Student: The target is the protein MOR1-like: MPRVLAGTNGPTDWNEALDIISFGSPEQSVEGMKVVCHELTQATNDPEGSAMDELIKDADRLVSCLANKVAKTFDFSLTGASSRSCKYVLNTLMQTFQNKRLAYAVKESTLDSLIIELLMWLLDERVPHMDDGSQLLKALNVLMLKILDNADRTSSFVVLINLLRPLDP

The starting nanobody, numbered sequentially along its chain, is: QVQLQESGGGLVQAGGSLRLSCAASGTISSENEMGWYRQAPGKEREFVATISYYGLADYADSVKGRFTISRDNAKNTVYLQMNSLKPEDTAVYYCAVLDIYRPEDDYWGQGTQVTVSS

Every structure and binding verdict here is a prediction from a modelled interface, not a measurement.

The first design makes the binder swaps Tyr54Leu and Asp58Glu in CDR2 and Pro103Tyr in CDR3. Tyr54 rests on target Met94 and Gln95, Asp58 forms a salt bridge with target Lys87, and Pro103 lies against target Arg3. Is it a better binder, worse, or equivalent?

Tutor: Far worse, by prediction. The model finds no reliable placement, so the blame cannot be assigned.

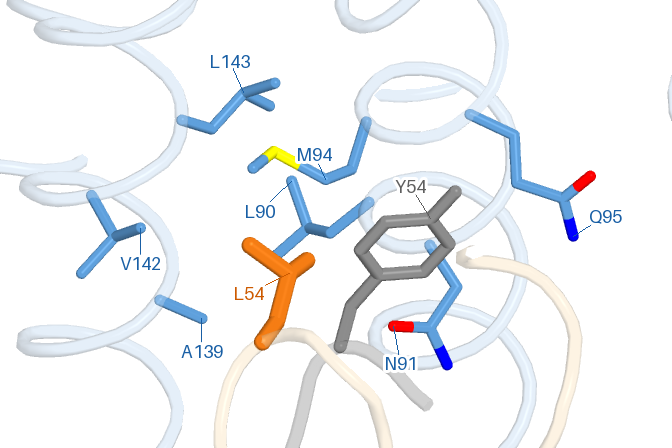
Tyr54Leu near target Met94 and Gln95, with the old side chain gray, the new one orange and target residues blue. The close-ups each come from a single predicted structure, whose polar contacts are dashed; the description keeps to bonds found in a majority of the models.

Student: Leu98Pro, Asp99Leu and Asp106Pro all affect contacts with target Arg3: packing, a backbone hydrogen bond and a salt bridge, respectively. Would binding be weaker or stronger?

Tutor: Much weaker, the model predicts, with no settled pose. Removing two acids near an arginine may hurt, and prolines could distort CDR3.

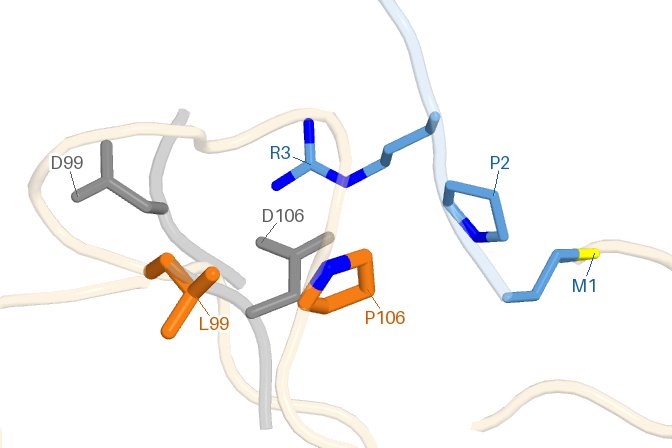
Asp99Leu and Asp106Pro, overlaid on the earlier pose, near target Pro2 and Arg3.

Student: Are Leu56Asp, Ala57Asn and Leu98Trp an improvement? Leu56 nestles against target Lys87, Asn91 and Ala139, Ala57's backbone hydrogen-bonds to target Lys87 and Gln135, and Leu98 touches target Arg3.

Tutor: No, a large predicted regression, without a dependable pose. Burying a charge in Leu56's place is one plausible cost.

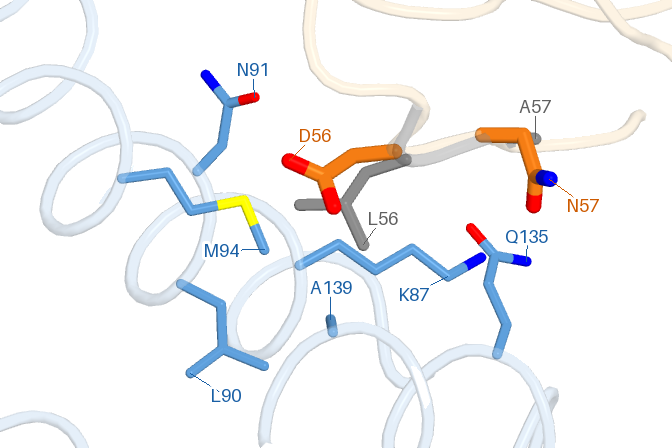
Leu56Asp and Ala57Asn, overlaid on the earlier pose, near target Lys87, Gln135 and Ala139.

Student: Does Asp58Glu alone, at the salt bridge to target Lys87, tighten or loosen the modelled complex?

Tutor: It tightens it, and becomes the running best. Glu58 keeps the bridge and adds packing on target Arg84 and Lys87. Its extra methylene probably supplies useful reach, despite the like charge of target Asp132 nearby.

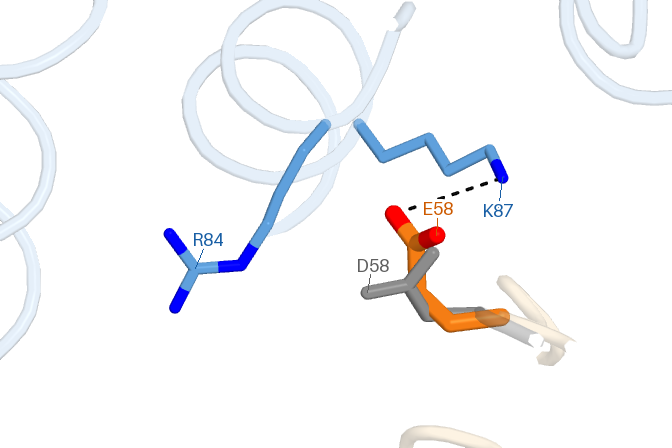
Asp58Glu beside target Arg84 and Lys87.

Student: Evaluate Leu56Ile, where leucine meets target Lys87, Asn91 and Ala139: better, worse, or equivalent?

Tutor: Far worse in the prediction. Ile56 keeps those partners and adds target Leu90 and Met94, while binder Glu31 trades packing on target His38 for a hydrogen bond to target Thr41. These contacts don't explain the drop. Isoleucine branches closer to the backbone and may fit less comfortably.

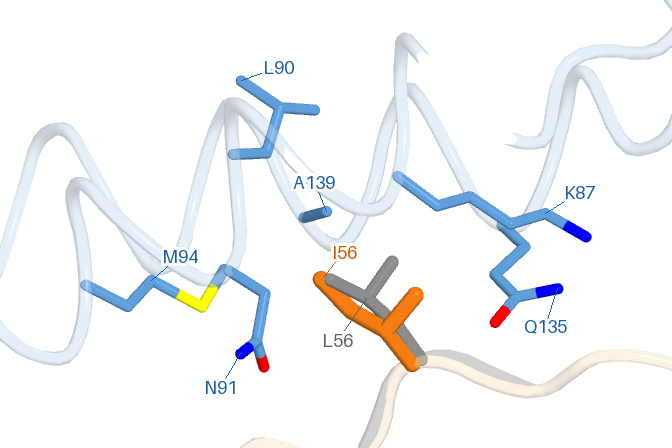
Leu56Ile among target Lys87, Leu90, Asn91, Met94 and Ala139.

Student: Take Ser29Asp and Glu33Lys in CDR1, plus Tyr54Phe. Ser29 grazes target Thr41 and Asn45, Glu33 grazes target Tyr88, and Tyr54 covers target Met94 and Gln95. Weaker or stronger?

Tutor: Much weaker, most likely, and the model cannot place it with confidence. The CDR1 charge changes could be responsible, but no swap is isolated.

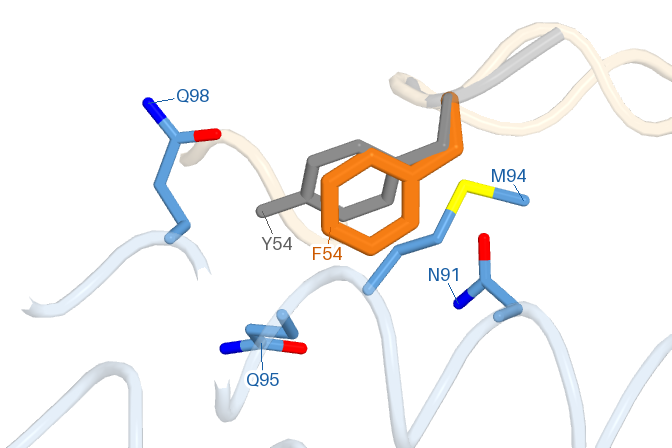
Tyr54Phe, overlaid on the earlier pose, near target Met94 and Gln95.

Student: Do Ser29Arg, Tyr54Gly and Tyr101Arg improve binding? Ser29 and Tyr54 sit as before, and Tyr101 in CDR3 lies on target Ala6, Val35 and His38.

Tutor: No, the prediction is a steep regression with no trustworthy pose. Two aromatic rings go at once, and glycine leaves nothing to cover target Met94.

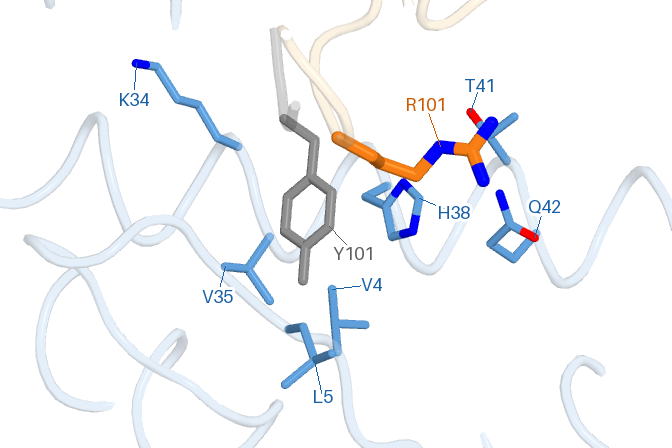
Tyr101Arg, overlaid on the earlier pose, near target Val35 and His38.

Student: Now Ser30Thr, Tyr54Phe and Tyr101Lys. Ser30 only brushes target Thr41, and the tyrosines still rest by target Met94 and His38, respectively. Does the modelled complex tighten or loosen?

Tutor: It tightens, and all three swaps join the running best. Thr30 hydrogen-bonds to target Gln95. Phe54 keeps target Met94 and Gln95 and adds Gln98 and Lys146, while Lys101 touches only target His38. Binder Glu31 shifts a hydrogen bond from the target's His38 backbone to Thr41. Without its hydroxyl, the ring at 54 may seat better, but Phe54 also appeared in a losing design and cannot take sole credit.

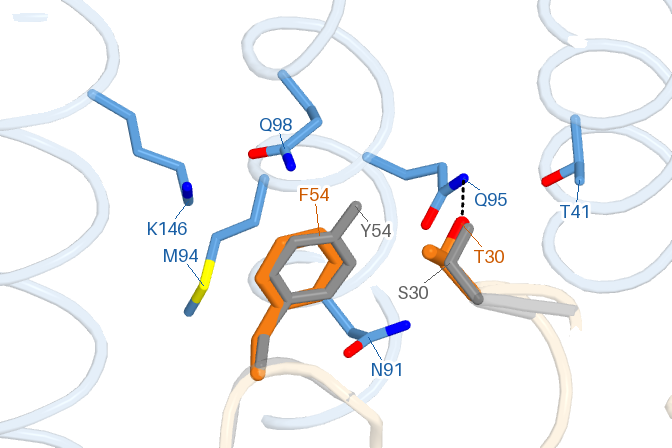
Tyr54Phe and Ser30Thr near target Met94, Gln95, Gln98 and Lys146.

Student: Evaluate Ser29Arg, Leu56Phe and Pro103Arg. Ser29 skims target Thr41 and Asn45, Leu56 sits between target Lys87, Asn91 and Ala139, and Pro103 now meets target Val4.

Tutor: A far worse binder by prediction, with no clear placement. Phenylalanine may crowd a site that seems particular about shape, though either arginine could also contribute.

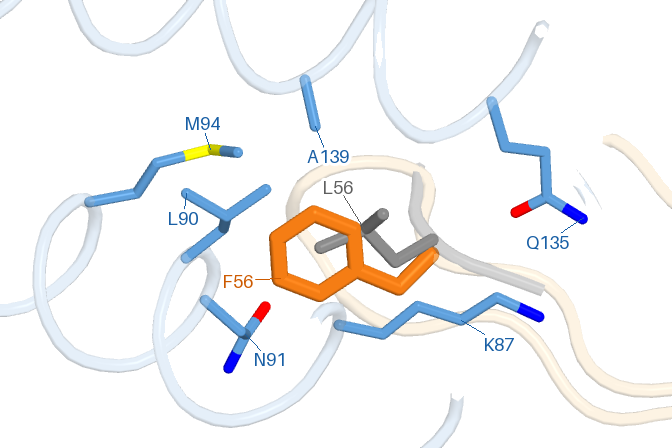
Leu56Phe, overlaid on the earlier pose, near target Lys87, Asn91 and Ala139.

Student: Would Glu33Phe, Asp99Trp and Ile100Trp bind weaker or stronger? Glu33 brushes target Tyr88, Asp99 has its backbone bond to target Arg3, and Ile100 leans on target Lys34.

Tutor: Much weaker, the model suggests. Trp100 reaches target Leu5 as well as Lys34, but Phe33 and Trp99 find no lasting partner. Binder Glu31 loses its packing on target Cys37, and binder Glu58 its packing on target Lys87. The added bulk may unsettle the wider interface.

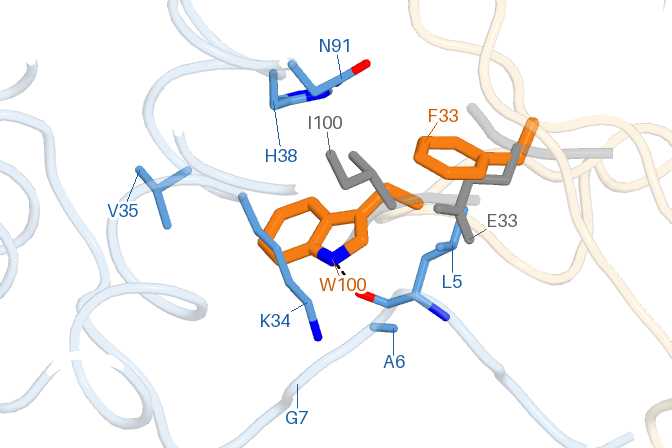
Ile100Trp and Glu33Phe near target Leu5, Lys34 and Asn91.

Student: Are Phe54Asp, Tyr59Leu and Ile100Leu an improvement? Phe54 spans target Met94, Gln95, Gln98 and Lys146, Tyr59 grazes target Gln135, and Ile100 meets target Lys34.

Tutor: No, a large computed regression, and the pose is uncertain. A small, charged aspartate seems a poor substitute for a ring lying over methionine.

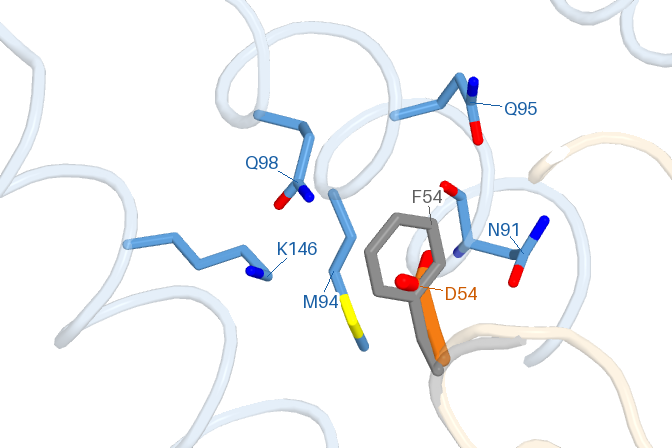
Phe54Asp, overlaid on the earlier pose, near target Met94, Gln95, Gln98 and Lys146.

Student: Consider Glu31Gly, Tyr53Asn and Asp99Leu. Glu31 lies along target Cys37, His38 and Thr41, hydrogen-bonding to the last. Tyr53 skims target Gln98, and Asp99 holds target Arg3 through the backbone. Tighter or looser?

Tutor: Much looser in the model. Gly31 hardly reaches the target, and Leu99 loses the Arg3 bond. Asn53 hydrogen-bonds to target Gln95, but binder Thr30 stops doing so, and binder Tyr37 and Leu98 leave target Arg3. Gains from binder Glu33 to target Tyr88 and binder Phe54 to target Asn91 apparently cannot compensate.

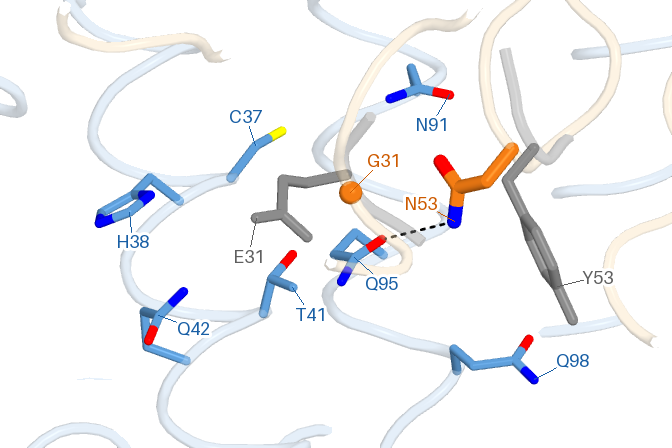
Glu31Gly and Tyr53Asn near target His38, Thr41, Gln95 and Gln98.

Student: Evaluate Thr30Tyr, Ile100Asn and Asp106Leu. The old residues hydrogen-bond to target Gln95, pack against target Lys34 and pair with target Arg3, respectively.

Tutor: Predicted to be far worse, with a shifted pose. Asn100 keeps target Lys34 and hydrogen-bonds to target Tyr88, as binder Glu33 now does. But the Gln95 bond and Arg3 salt bridge vanish, as does binder Glu31's bond to target Thr41. Tyrosine may be too large for position 30.

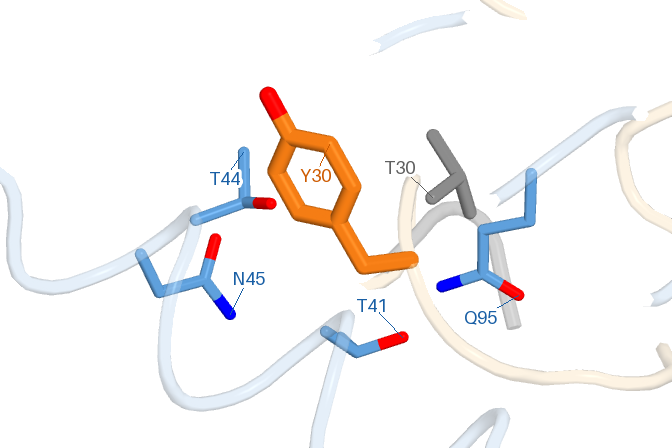
Thr30Tyr near target Thr41, Thr44 and Gln95.

Student: What about Phe54Tyr, Asp99Tyr and Arg102Asn? Phe54 covers the target patch from Met94 to Lys146, Asp99's backbone bonds to target Arg3, and Arg102 just brushes that arginine. Weaker or stronger?

Tutor: Much weaker, most likely. Tyr99 and Asn102 preserve their predecessors' contacts, but Tyr54 gives up target Gln98 and Lys146. Binder Thr30 also loses target Gln95, and binder Glu31 loses target Cys37. That fits a preference for phenylalanine at 54 without proving it.

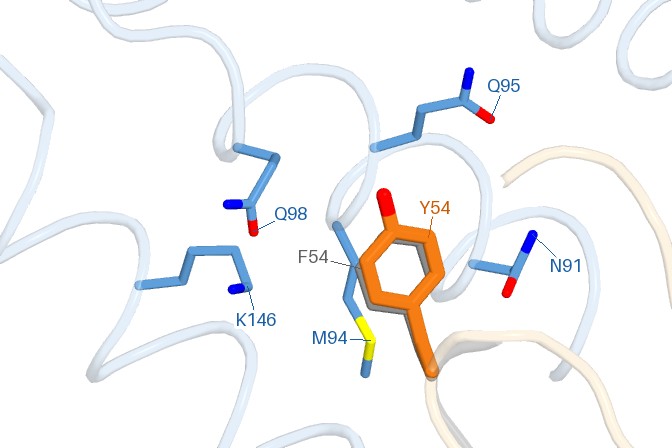
Phe54Tyr near target Met94, Gln95, Gln98 and Lys146.

Student: Do Thr30Ser, Glu31Asp and Glu58Asp improve binding? Thr30 bonds to target Gln95, Glu31 lines target Cys37, His38 and Thr41, and Glu58 meets target Arg84 and Lys87.

Tutor: No, a predicted regression. Ser30 keeps its bond, but Asp31 loses target His38 and the hydrogen bond to Thr41. Asp58 retains the salt bridge without the packing. Both acids probably need their length, which at 58 agrees with the earlier single swap.

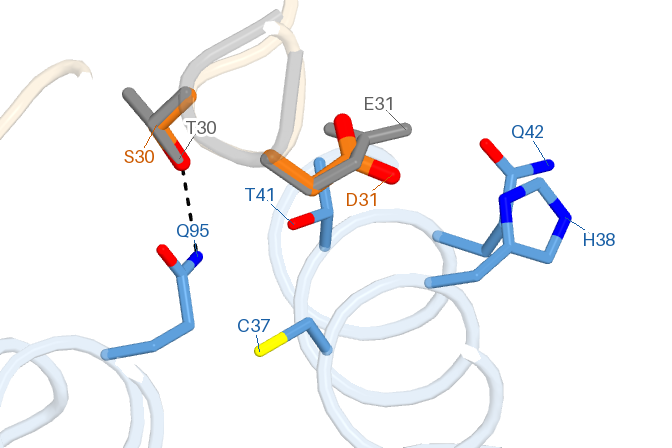
Glu31Asp and Thr30Ser near target His38, Thr41 and Gln95.

Student: Next come Asp99Asn, Ile100Pro and Lys101Tyr, where the old residues meet target Arg3, Lys34 and His38, respectively. Does the modelled complex tighten or loosen?

Tutor: It tightens, and this becomes the running best. Asn99 keeps the backbone bond to target Arg3, so that bond needs no negative charge. Pro100 stays on target Lys34, and Tyr101 covers target Val35 as well as His38. Binder Glu31 loses target Cys37 and its Thr41 bond. Proline may stiffen the loop while the ring adds packing, but their shares cannot be separated.

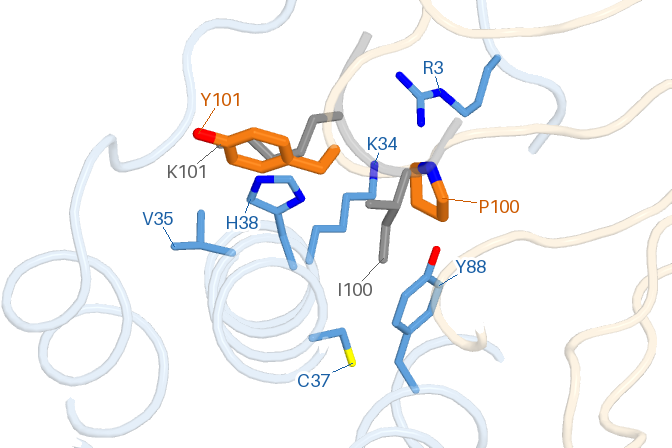
Lys101Tyr and Ile100Pro near target Lys34, Val35 and His38.

Student: Evaluate Pro100Met, Tyr101Gln and Pro103Ala. Pro100 touches target Lys34, Tyr101 covers target Val35 and His38, and Pro103 rests on target Arg3 and Leu5.

Tutor: A worse binder, by prediction. Met100 and Ala103 keep the same partners, and binder Glu31 regains target Cys37. Gln101 holds target His38 and hydrogen-bonds to the Lys34 backbone, but loses Val35. Giving up the ring and both prolines may leave the loop less snug and more flexible.

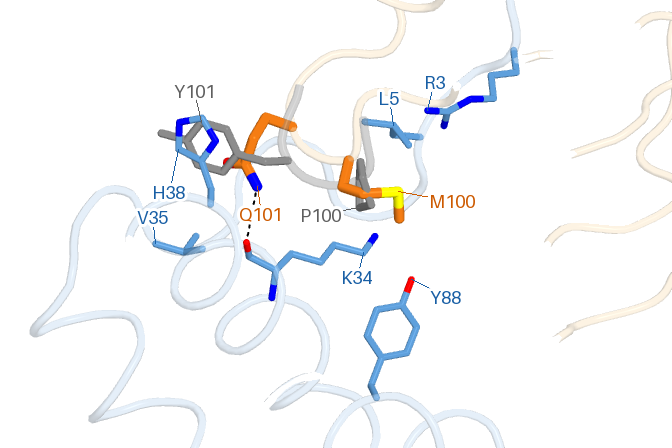
Tyr101Gln and Pro100Met near target Lys34, Val35 and His38.

Student: Which design is best overall?

Tutor: The one carrying Ser30Thr, Tyr54Phe, Asp58Glu, Asp99Asn and Ile100Pro, with Tyr101 restored. It is predicted to bind far better than the start, with a confidently modelled interface: QVQLQESGGGLVQAGGSLRLSCAASGTISTENEMGWYRQAPGKEREFVATISYFGLAEYADSVKGRFTISRDNAKNTVYLQMNSLKPEDTAVYYCAVLNPYRPEDDYWGQGTQVTVSS

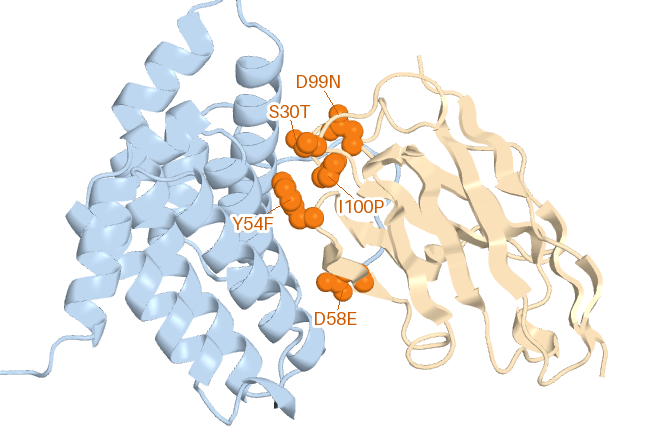
The final complex, target pale blue and binder pale orange, with side chains that differ from the start as orange spheres.

Student: What does this target want from a binder?

Tutor: In CDR2, the predictions favor phenylalanine at 54 over target Met94 and Gln95, leucine at 56 against target Ala139, and glutamate at 58 reaching target Arg84 and Lys87. The last two have the clearest support, from single swaps. Binder Ser52 and the Ala57 backbone supply hydrogen bonds, while framework Lys64 pairs with target Asp131 and Asp132.

In CDR1, they favor a small hydroxyl-bearing residue at 30 for target Gln95, and glutamates at 31 and 33 for target His38 and Tyr88. In CDR3, they favor Asn99 bonding through its backbone to target Arg3, prolines at 100 and 103, and tyrosine at 101 over target Val35 and His38.

They disfavor losing the ring at 54, replacing Leu56 even with isoleucine, shortening the glutamates at 31 and 58, and putting large hydrophobic residues at 99. Most of these warnings come from combined swaps, so they remain inferences.